A binder for this site on the rubrerythrin diiron-binding domain-containing protein from Alphaproteobacteria faced a mixed chemical problem. The target's helices displayed aromatic and aliphatic side chains, which favor burial, among acidic and basic ones, which need water or polar partners.

Target sequence: MKSVEEFLVYAARLEQEAALRFDELADAAGSFENTEVADFFRQMADYSRMHLEEARKRGGFHDLPEIPPGEYAWPRLESPEAAAIWAADPQMDVSMALSVALDAETNGLAFYQGVLDGTDDPEIKAMAAEFVEEEAEHVAAIKRWISRAAA

Starting nanobody (VHH), numbered sequentially rather than by an antibody scheme: QVQLVESGGGLVQAGGSLRLACIASGRTLGIAGMAWFRQAPGKEREFVAAIRLSDGKTYYGESVKGRFTISRDNAKNTVYLQMNRLKPEDTAVYFCAARQIFIPSSFRPSDFDFWGQGTQVTVSS

Computed backbone of the complex, before any changes:
């Protein structure tokens, strides 16, 4: 990772892909009249879009650039968060949908944490720490809901 | 971090009205829903009303349905509770709460991630 701007491009790409995949799963769940799961995945897509917009604003880019080459370059064209969502079954119950969201959000958190842990640049470190803190709180919230459902 | 500040509490005669406000500040982007709870002395916190922020759908506790209305001003990150036809039984500390996950099947206090300090509402006979 060479700059804060490069980090923000990867963050924006990660969140955009997640939002698209969550929306597709919400649409699929809706087509099976699985309304609660559809609403939940739409909520997850909306959360991803808010992070996308934050990254876009802070990076000052109007359109998302291509994924730049770099030492923290995305290993594949697809974000780790989005890959977990593609495996989901749109007829699942809300408990399983929470698990899909947890896997996706945990993958996104791991990306942000990897940047935070791997950089000596204080500007990249500060920006990555903000994303880590916010994503970790969301992961914890999902975990609490999963724990209550199991009780 | 999210901070929630309630206002609008006070003393009112039975049959009267009050409007509570809750202003959210800080990192509010991840909030999926907001709610009001109340706690009378010696009692557990009771769910009053909630609003889902994505579409504005509202939910009410049975004891307040038809008398209280929850609403939102997205431009100010403010949620309101309009309380009409107040009864002495409505006397309580009213708390604003927010959560990052909105699942409409449950409104327990443990389902909410952030809490305000509360505002006192006292309804006299």
């Amino acid at each position: 990772m060479k700059s804060v701007e490069e980090f923000l491009v990867y963050a924006a790409r990660l969140e955009q892909e997640a939002a698209l995949r969550f929306d597709e799963l919400a649409d699929a769940a809706g087509s099976f009249e699985n309304t609660e799961v559809a609403d939940f995945f739409r909520q997850m897509a909306d959360y991803s879009r808010m992070h996308l917009e934050e990254a876009r604003k802070r990076g000052g880019f109007h359109d998302l650039p291509e994924i730049p080459p770099g030492e923290y370059a995305w290993p594949r064209l697809e974000s780790p968060e989005a890959a977990a969502i593609w495996a989901a079954d749109p007829q699942m119950d809300v408990s399983m949908a929470l698990s899909v969201a947890l896997d996706a959000e945990t993958n996104g958190l791991a990306f942000y944490q990897g940047v935070l842990d791997g950089t000596d640049d204080p500007e990249i470190k500060a920006m990555a720490a903000e994303f880590v803190e916010e994503e970790a709180e969301h992961v914890a919230a999902i975990k609490r809901w999963i724990s209550r459902a199991a009780a | 971090q999210v901070q929630l500040v309630e206002s609008g509490g006070g003393l009112v005669q039975a049959g009267g009205s009050l409007r509570l406000a809750c202003i959210a500040s800080g990192r509010t982007l991840g909030i999926a829903g907001m709610a009001w709870f109340r706690q009378a002395p010696g009692k557990e916190r009771e769910f009053v009303a909630a609003i889902r922020l994505s579409d504005g759908k509202t939910y009410y506790g049975e004891s307040v349905k038809g008398r209280f209305t929850i609403s939102r001003d997205n431009a100010k990150n403010t949620v309101y509770l309009q309380m009409n036809r107040l009864k002495p039984e409505d006397t309580a500390v009213y708390f604003c709460a927010a959560r990052q996950i909105f699942i409409p099947s449950s409104f327990r206090p443990s389902d909410f991630d952030f809490w305000g300090q509360g505002t006192q509402v006292t309804v006299s006979s």

All structures and outcomes here came from computation, with none measured in an experiment. Every swap was made in the binder, and each mutant was built on and compared with the running best, initially the starting nanobody.

## Mutant 1

Gln100His/Ile103Gly/Asp111Ser made predicted binding far weaker. In the binder's CDR3, Gln100 had touched the target's Ala141, Ile103 its Val94, Leu98 and Trp145, and Asp111 had formed a salt bridge with its Arg148. No reliable pose emerged. Losing both hydrophobic bulk and a charge could explain that, though the swaps were not separated.

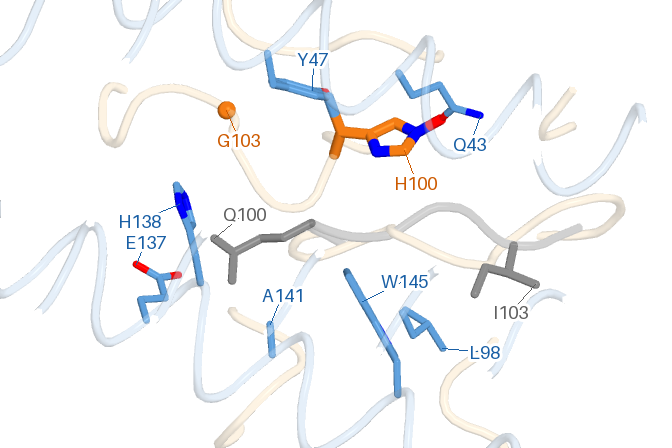
Gln100His/Ile103Gly near the target's Leu98, Ala141 and Trp145, with old side chains gray, new ones orange and target residues blue. Only one of the repeated predictions is pictured each time, with dashes for its possible hydrogen bonds; the description keeps to bonds found in a majority of the models.

## Mutant 2

Ser106Met left predicted binding about the same, and the running best stood. Serine in CDR3 had touched the target's Trp145, while methionine also reached Arg148 and Ala149. New hydrogen bonds appeared nearby, but the binder's Asp111 lost its salt bridge and Ile103 one packing contact, so gains and losses may have cancelled.

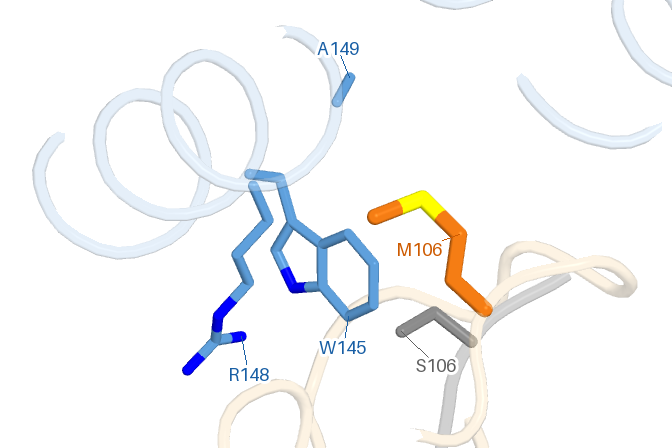
Ser106Met beside the target's Trp145, Arg148 and Ala149.

## Mutant 3

Arg99Phe/Asp111Ala was predicted to destabilize the complex severely. Both original CDR3 residues had rested against the target's Trp145, with Asp111 also pairing with its Arg148. The mutant could not be placed with confidence, hinting that nonpolar side chains were poor substitutes for one or both charges.

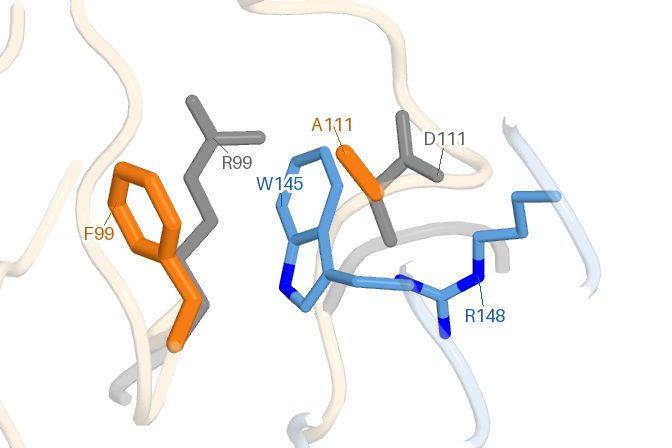
Arg99Phe/Asp111Ala near the target's Trp145 and Arg148.

## Mutant 4

Ala32Phe/Ile103Gln was expected to be a much weaker binder. Ala32 in CDR1 had sat against the target's Gln43, and Ile103 against its hydrophobic patch around Leu98. With no dependable pose, crowding by the ring and a polar amide on that patch both remained plausible causes.

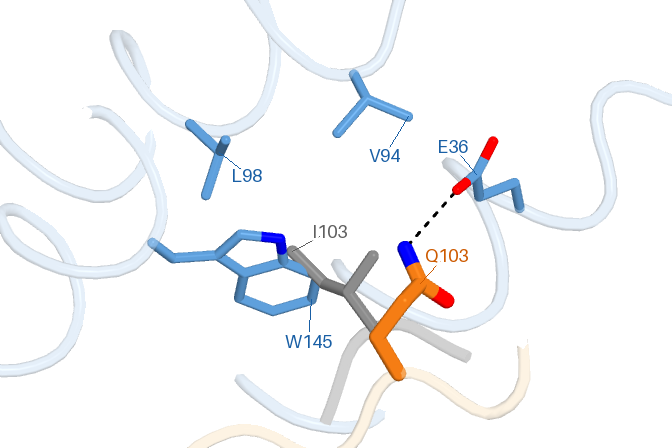
Ile103Gln by the target's Glu36, Val94, Leu98 and Trp145.

## Mutant 5

Arg99Ile/Ile101Asn was predicted to diminish binding sharply. Arg99 had lain on the target's Trp145, while Ile101, also in CDR3, had nestled among its Phe40, Ala141, Ile142 and Trp145. The binding mode became uncertain. Asparagine would shed water there with few hydrogen bonds in return, though the other swap may have contributed.

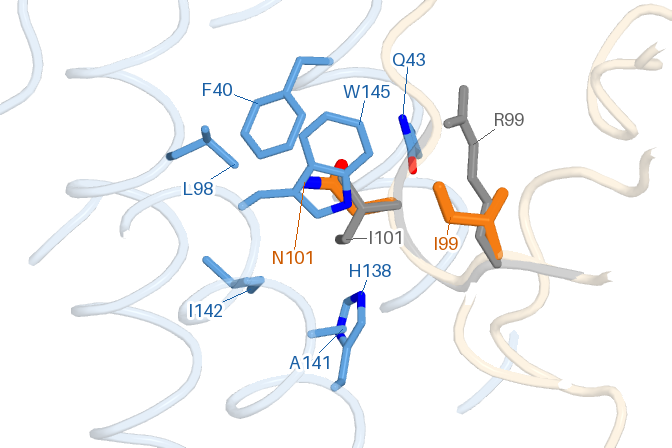
Arg99Ile/Ile101Asn overlaid on the earlier design's pose, near the target's Phe40, Ile142 and Trp145.

## Mutant 6

With Arg27Asn/Ile101Met, predicted binding was far weaker. Arg27 in CDR1 had made salt bridges with the target's Glu134 and Glu137, which neutral asparagine cannot do. Methionine kept binder position 101 hydrophobic but lacked isoleucine's branching. No trustworthy pose remained to distinguish lost charge from altered shape.

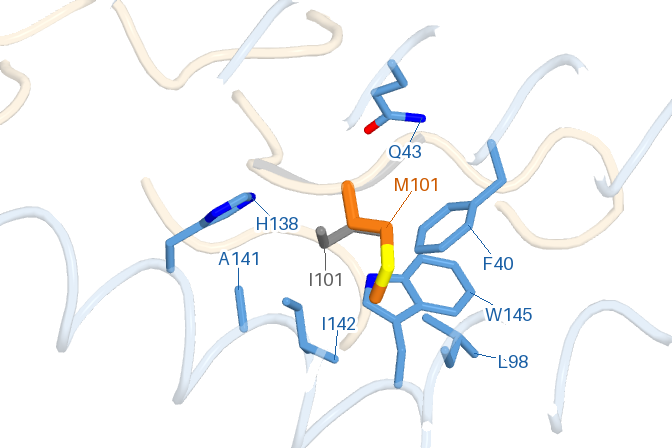
Ile101Met overlaid on the earlier design's pose, among the target's Phe40, Ala141, Ile142 and Trp145.

## Mutant 7

Arg52His/Gln100His was predicted to diminish binding. Arg52 in CDR2 had formed a salt bridge with the target's Asp39, whereas the shorter, mostly neutral histidine only grazed its Gln43. The binder's His100 kept the contact with the target's Ala141 and added His138, which perhaps could not repay the lost ion pair.

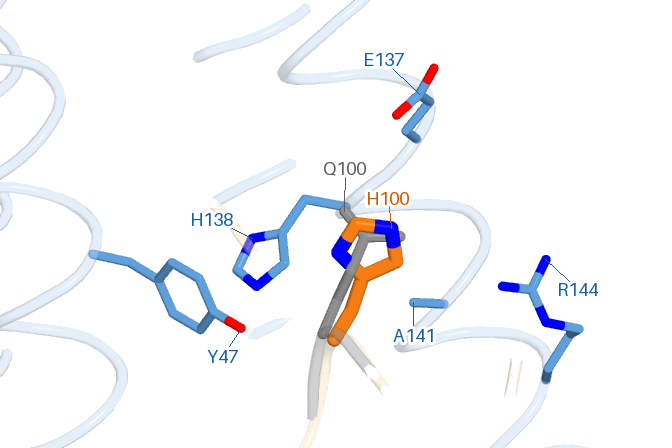
Gln100His near the target's Glu137, His138 and Ala141.

## Mutant 8

Ser110Glu was predicted to boost binding and became the running best. This CDR3 position kept its backbone hydrogen bond to the target's Arg148, while the binder's Asp111 stopped packing against that arginine. The contacts did not explain the gain, although extra negative charge near an arginine may have helped.

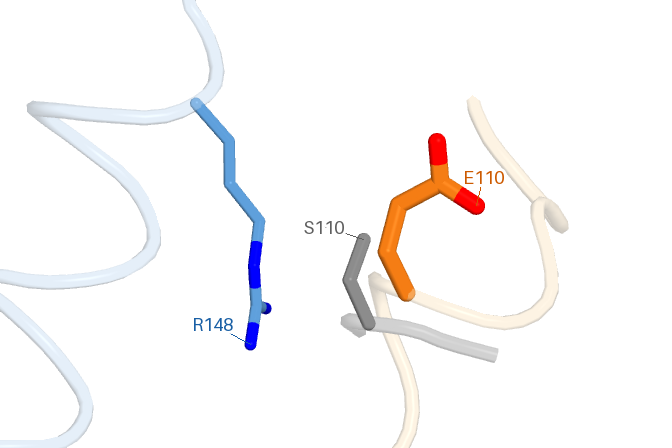
Ser110Glu beside the target's Arg148.

## Mutant 9

Gly30Leu/Ile103Phe made predicted binding much weaker. Gly30 in CDR1 had only brushed the target's Tyr47 and Glu134, whereas leucine pressed against Tyr47 and Met50. The binder's Phe103 retained isoleucine's partners and added the target's Glu36 and Phe40. These added contacts left the loss unexplained.

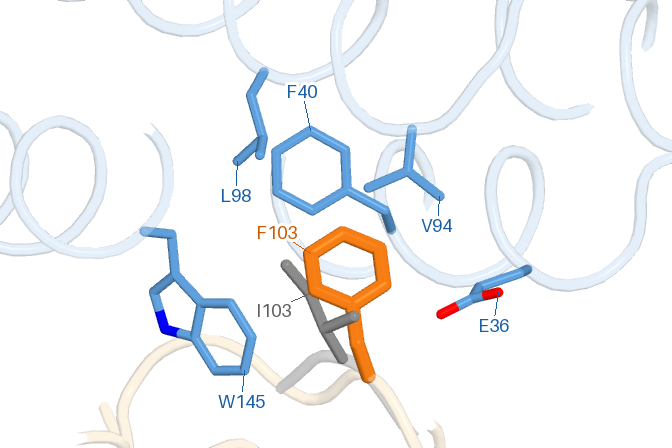
Ile103Phe among the target's Glu36, Phe40, Val94, Leu98 and Trp145.

## Mutant 10

Phe102Val/Ser105Arg was predicted to destabilize the complex greatly. In CDR3, the Phe102 backbone had hydrogen-bonded to the target's Gln43, and Ser105 had lain at the fringe of its Glu36. No credible pose was found. Branched valine may have disturbed the loop, or arginine may have been too bulky despite its complementary charge.

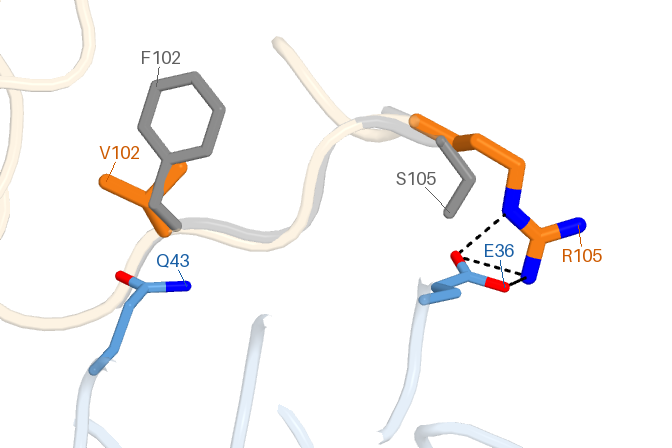
Phe102Val/Ser105Arg near the target's Glu36 and Gln43.

## Mutant 11

Gly30Leu/Gln100Ile was expected to be a stronger binder and took over as the running best. Ile100 packed against the target's His138 as well as glutamine's partner Ala141, and the binder's Glu110 and Asp111 gained packing with the target's Arg148. Leu30, like glycine, only skimmed the surface around the target's Tyr47. Nonpolar packing by Ile100 was a plausible benefit, but neither swap was tested alone.

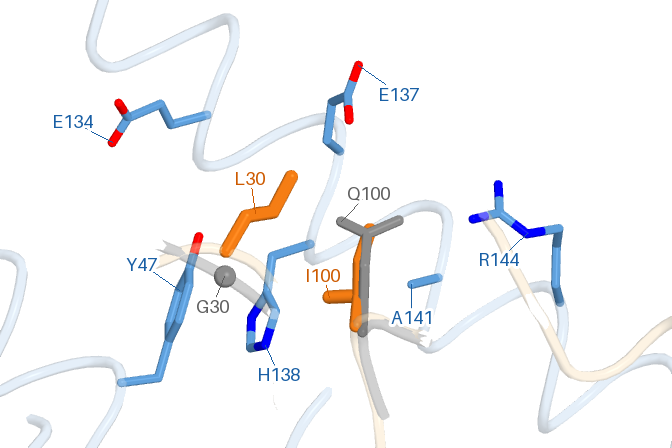
Gly30Leu/Gln100Ile near the target's Tyr47, Glu134, His138 and Ala141.

## Mutant 12

Ala32Leu made predicted binding far weaker. Alanine had been only just in contact with the target's Gln43, while leucine packed against both Gln43 and Tyr47. Taken with mutant 4, this single swap suggested that bulk here displaced the binder's loops from a better fit.

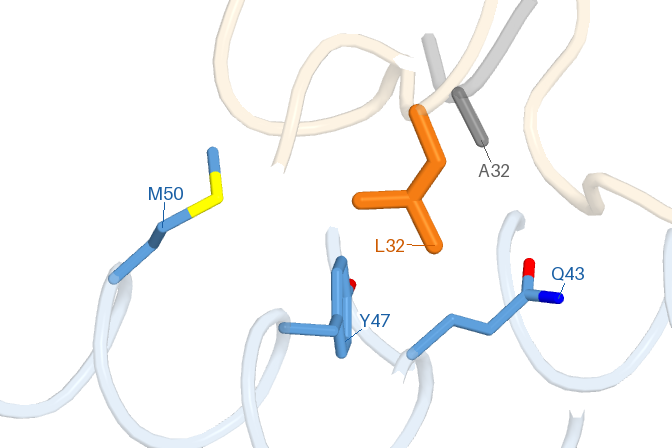
Ala32Leu beside the target's Gln43, Tyr47 and Met50.

## Mutant 13

Ile101Ser/Ser106Arg was predicted to diminish binding drastically, leaving no reliable pose. Ile101 had filled the pocket around the target's Phe40 and Ile142, and Ser106 had touched its Trp145. Serine would probably underfill that pocket, while arginine would bring positive charge near the target's Arg148.

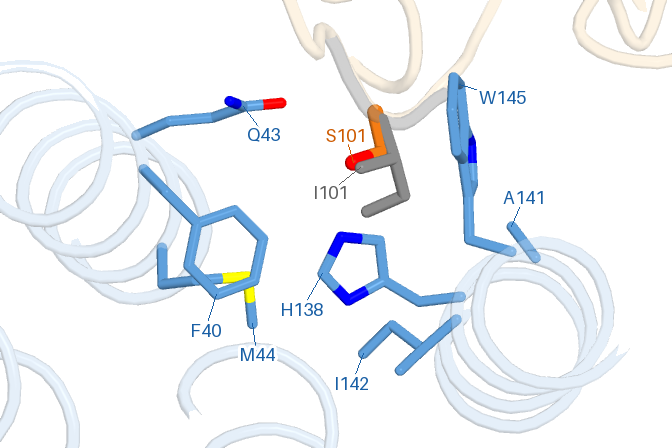
Ile101Ser overlaid on the earlier design's pose, among the target's Phe40, Ala141, Ile142 and Trp145.

## Mutant 14

Pro104Arg/Ser106Asp was expected to be a weaker binder. Pro104 in CDR3 had grazed the target's Glu36, whereas arginine lay against Val94 and Trp145. Asp106 lost serine's contact with that tryptophan, and the binder's Ser105 lost a hydrogen bond to the target's Glu36. Removing proline's rigidity or adding charges beside a hydrophobic patch may have been responsible.

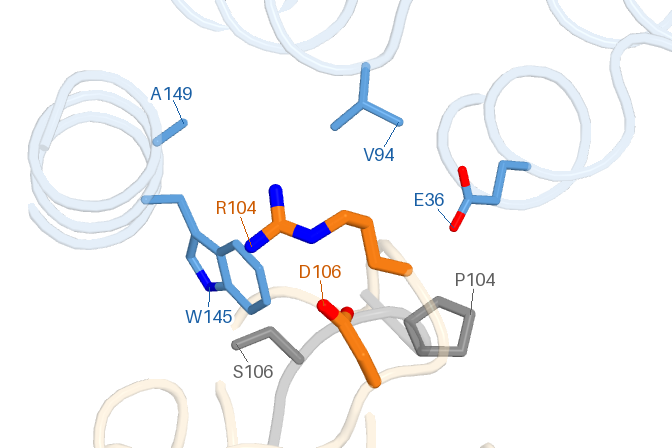
Pro104Arg/Ser106Asp near the target's Glu36, Val94 and Trp145.

## Mutant 15

Asp113Leu was predicted to destabilize the complex severely. This CDR3 aspartate had formed a salt bridge with the target's Arg144, and with leucine no convincing pose survived. As the only swap, it pointed to a need for the carboxylate, presumably to partner that arginine.

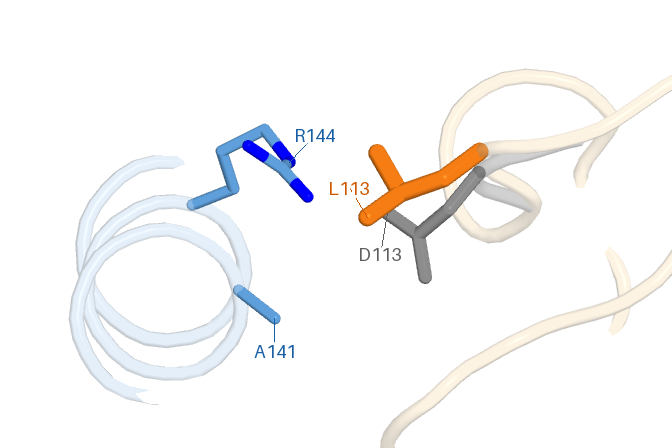
Asp113Leu overlaid on the earlier design's pose, near the target's Ala141 and Arg144.

## Mutant 16

Leu29Ser/Leu53Gly/Ile103Phe made predicted binding stronger and became the running best. Leu29 in CDR1 had packed on the target's Met50, whereas serine hydrogen-bonded to its Glu134. Position 53 in CDR2 made no lasting contact with either residue. Phe103 again added the target's Glu36 and Phe40 to isoleucine's partners.

The binder's Leu30 and Ile100 also gained backbone hydrogen bonds to the target's Tyr47, while some packing on its His138 and Arg148 was lost. Leu30 and Phe103 had fared badly together in mutant 9, so their value seemed to depend on the surrounding residues.

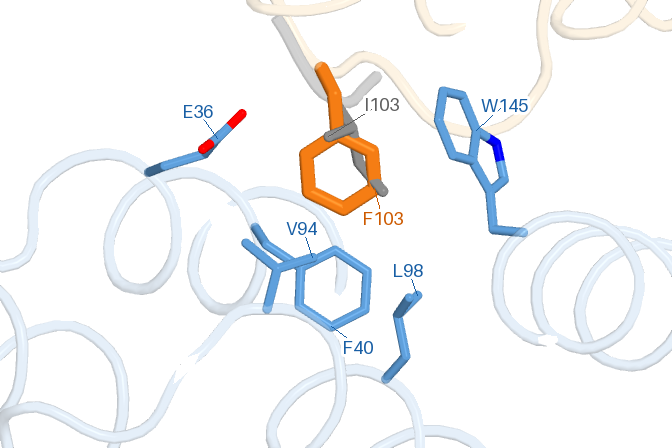
Ile103Phe among the target's Glu36, Phe40, Val94, Leu98 and Trp145.

## Mutant 17

Asp113Leu, made on the new running best, again left predicted binding far weaker. The aspartate had still paired with the target's Arg144, and the mutant had no dependable pose. The intervening swaps apparently could not compensate for losing this charge.

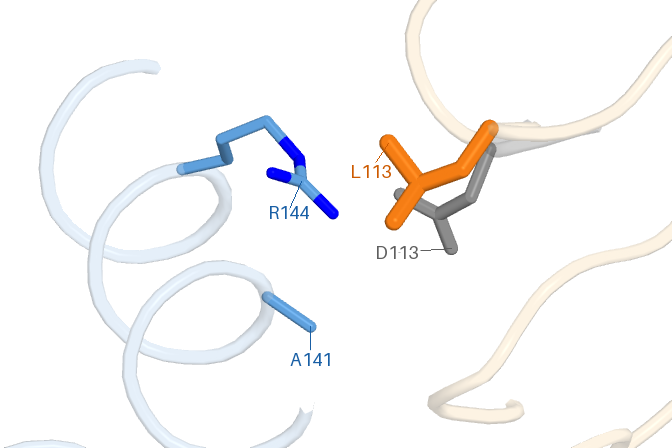
Asp113Leu overlaid on the earlier design's pose, beside the target's Ala141 and Arg144.

## What the target wanted

The overall best was mutant 16, carrying Leu29Ser/Gly30Leu/Leu53Gly/Gln100Ile/Ile103Phe/Ser110Glu. Its interface was confidently modelled, and its predicted binding was far stronger than the starting nanobody's.

Final sequence: QVQLVESGGGLVQAGGSLRLACIASGRTSLIAGMAWFRQAPGKEREFVAAIRGSDGKTYYGESVKGRFTISRDNAKNTVYLQMNRLKPEDTAVYFCAARIIFFPSSFRPEDFDFWGQGTQVTVSS

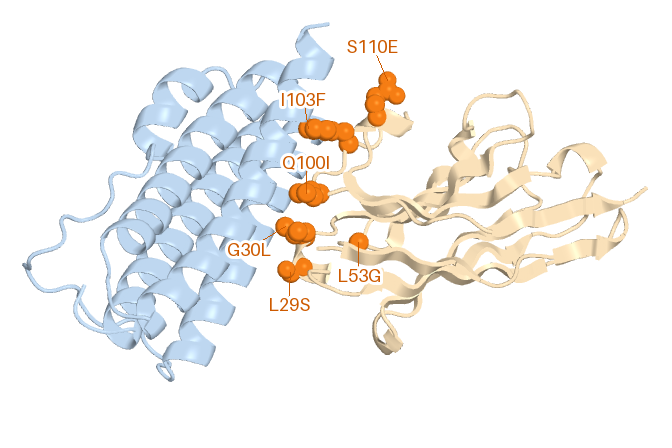
The whole final complex, with the target pale blue, the binder pale orange and side chains that differ from the start as orange spheres.

The predictions favored a hydrophobic CDR3 core. The binder's Ile101 sat among the target's Phe40, Ala141, Ile142 and Trp145, with Ile100 on Ala141 and, in a suitable background, Phe103 across Phe40, Val94, Leu98 and Trp145. Every mutant that replaced Ile101, or put glycine or glutamine at 103, fared badly, though always alongside other swaps.

Around that core, the predictions favored complementary charges. Single swaps supported the binder's Asp113 opposite the target's Arg144, and Glu110 beside its Arg148. Combined swaps less directly supported keeping the binder's Asp111 near the target's Arg148, Arg27 by its Glu133 and Glu134, Arg52 at its Asp39, and Arg99 on its Trp145. Small polar side chains at binder positions 29 and 105 supplied hydrogen bonds to the target's Glu134 and Glu36.

The predictions argued against bulk at binder position 32, against neutralizing the charged rim, and tentatively against adding charge at 104 to 106. They favored a well-fitted hydrophobic center with paired charges around it, and extra contacts alone were no guarantee of stronger predicted binding.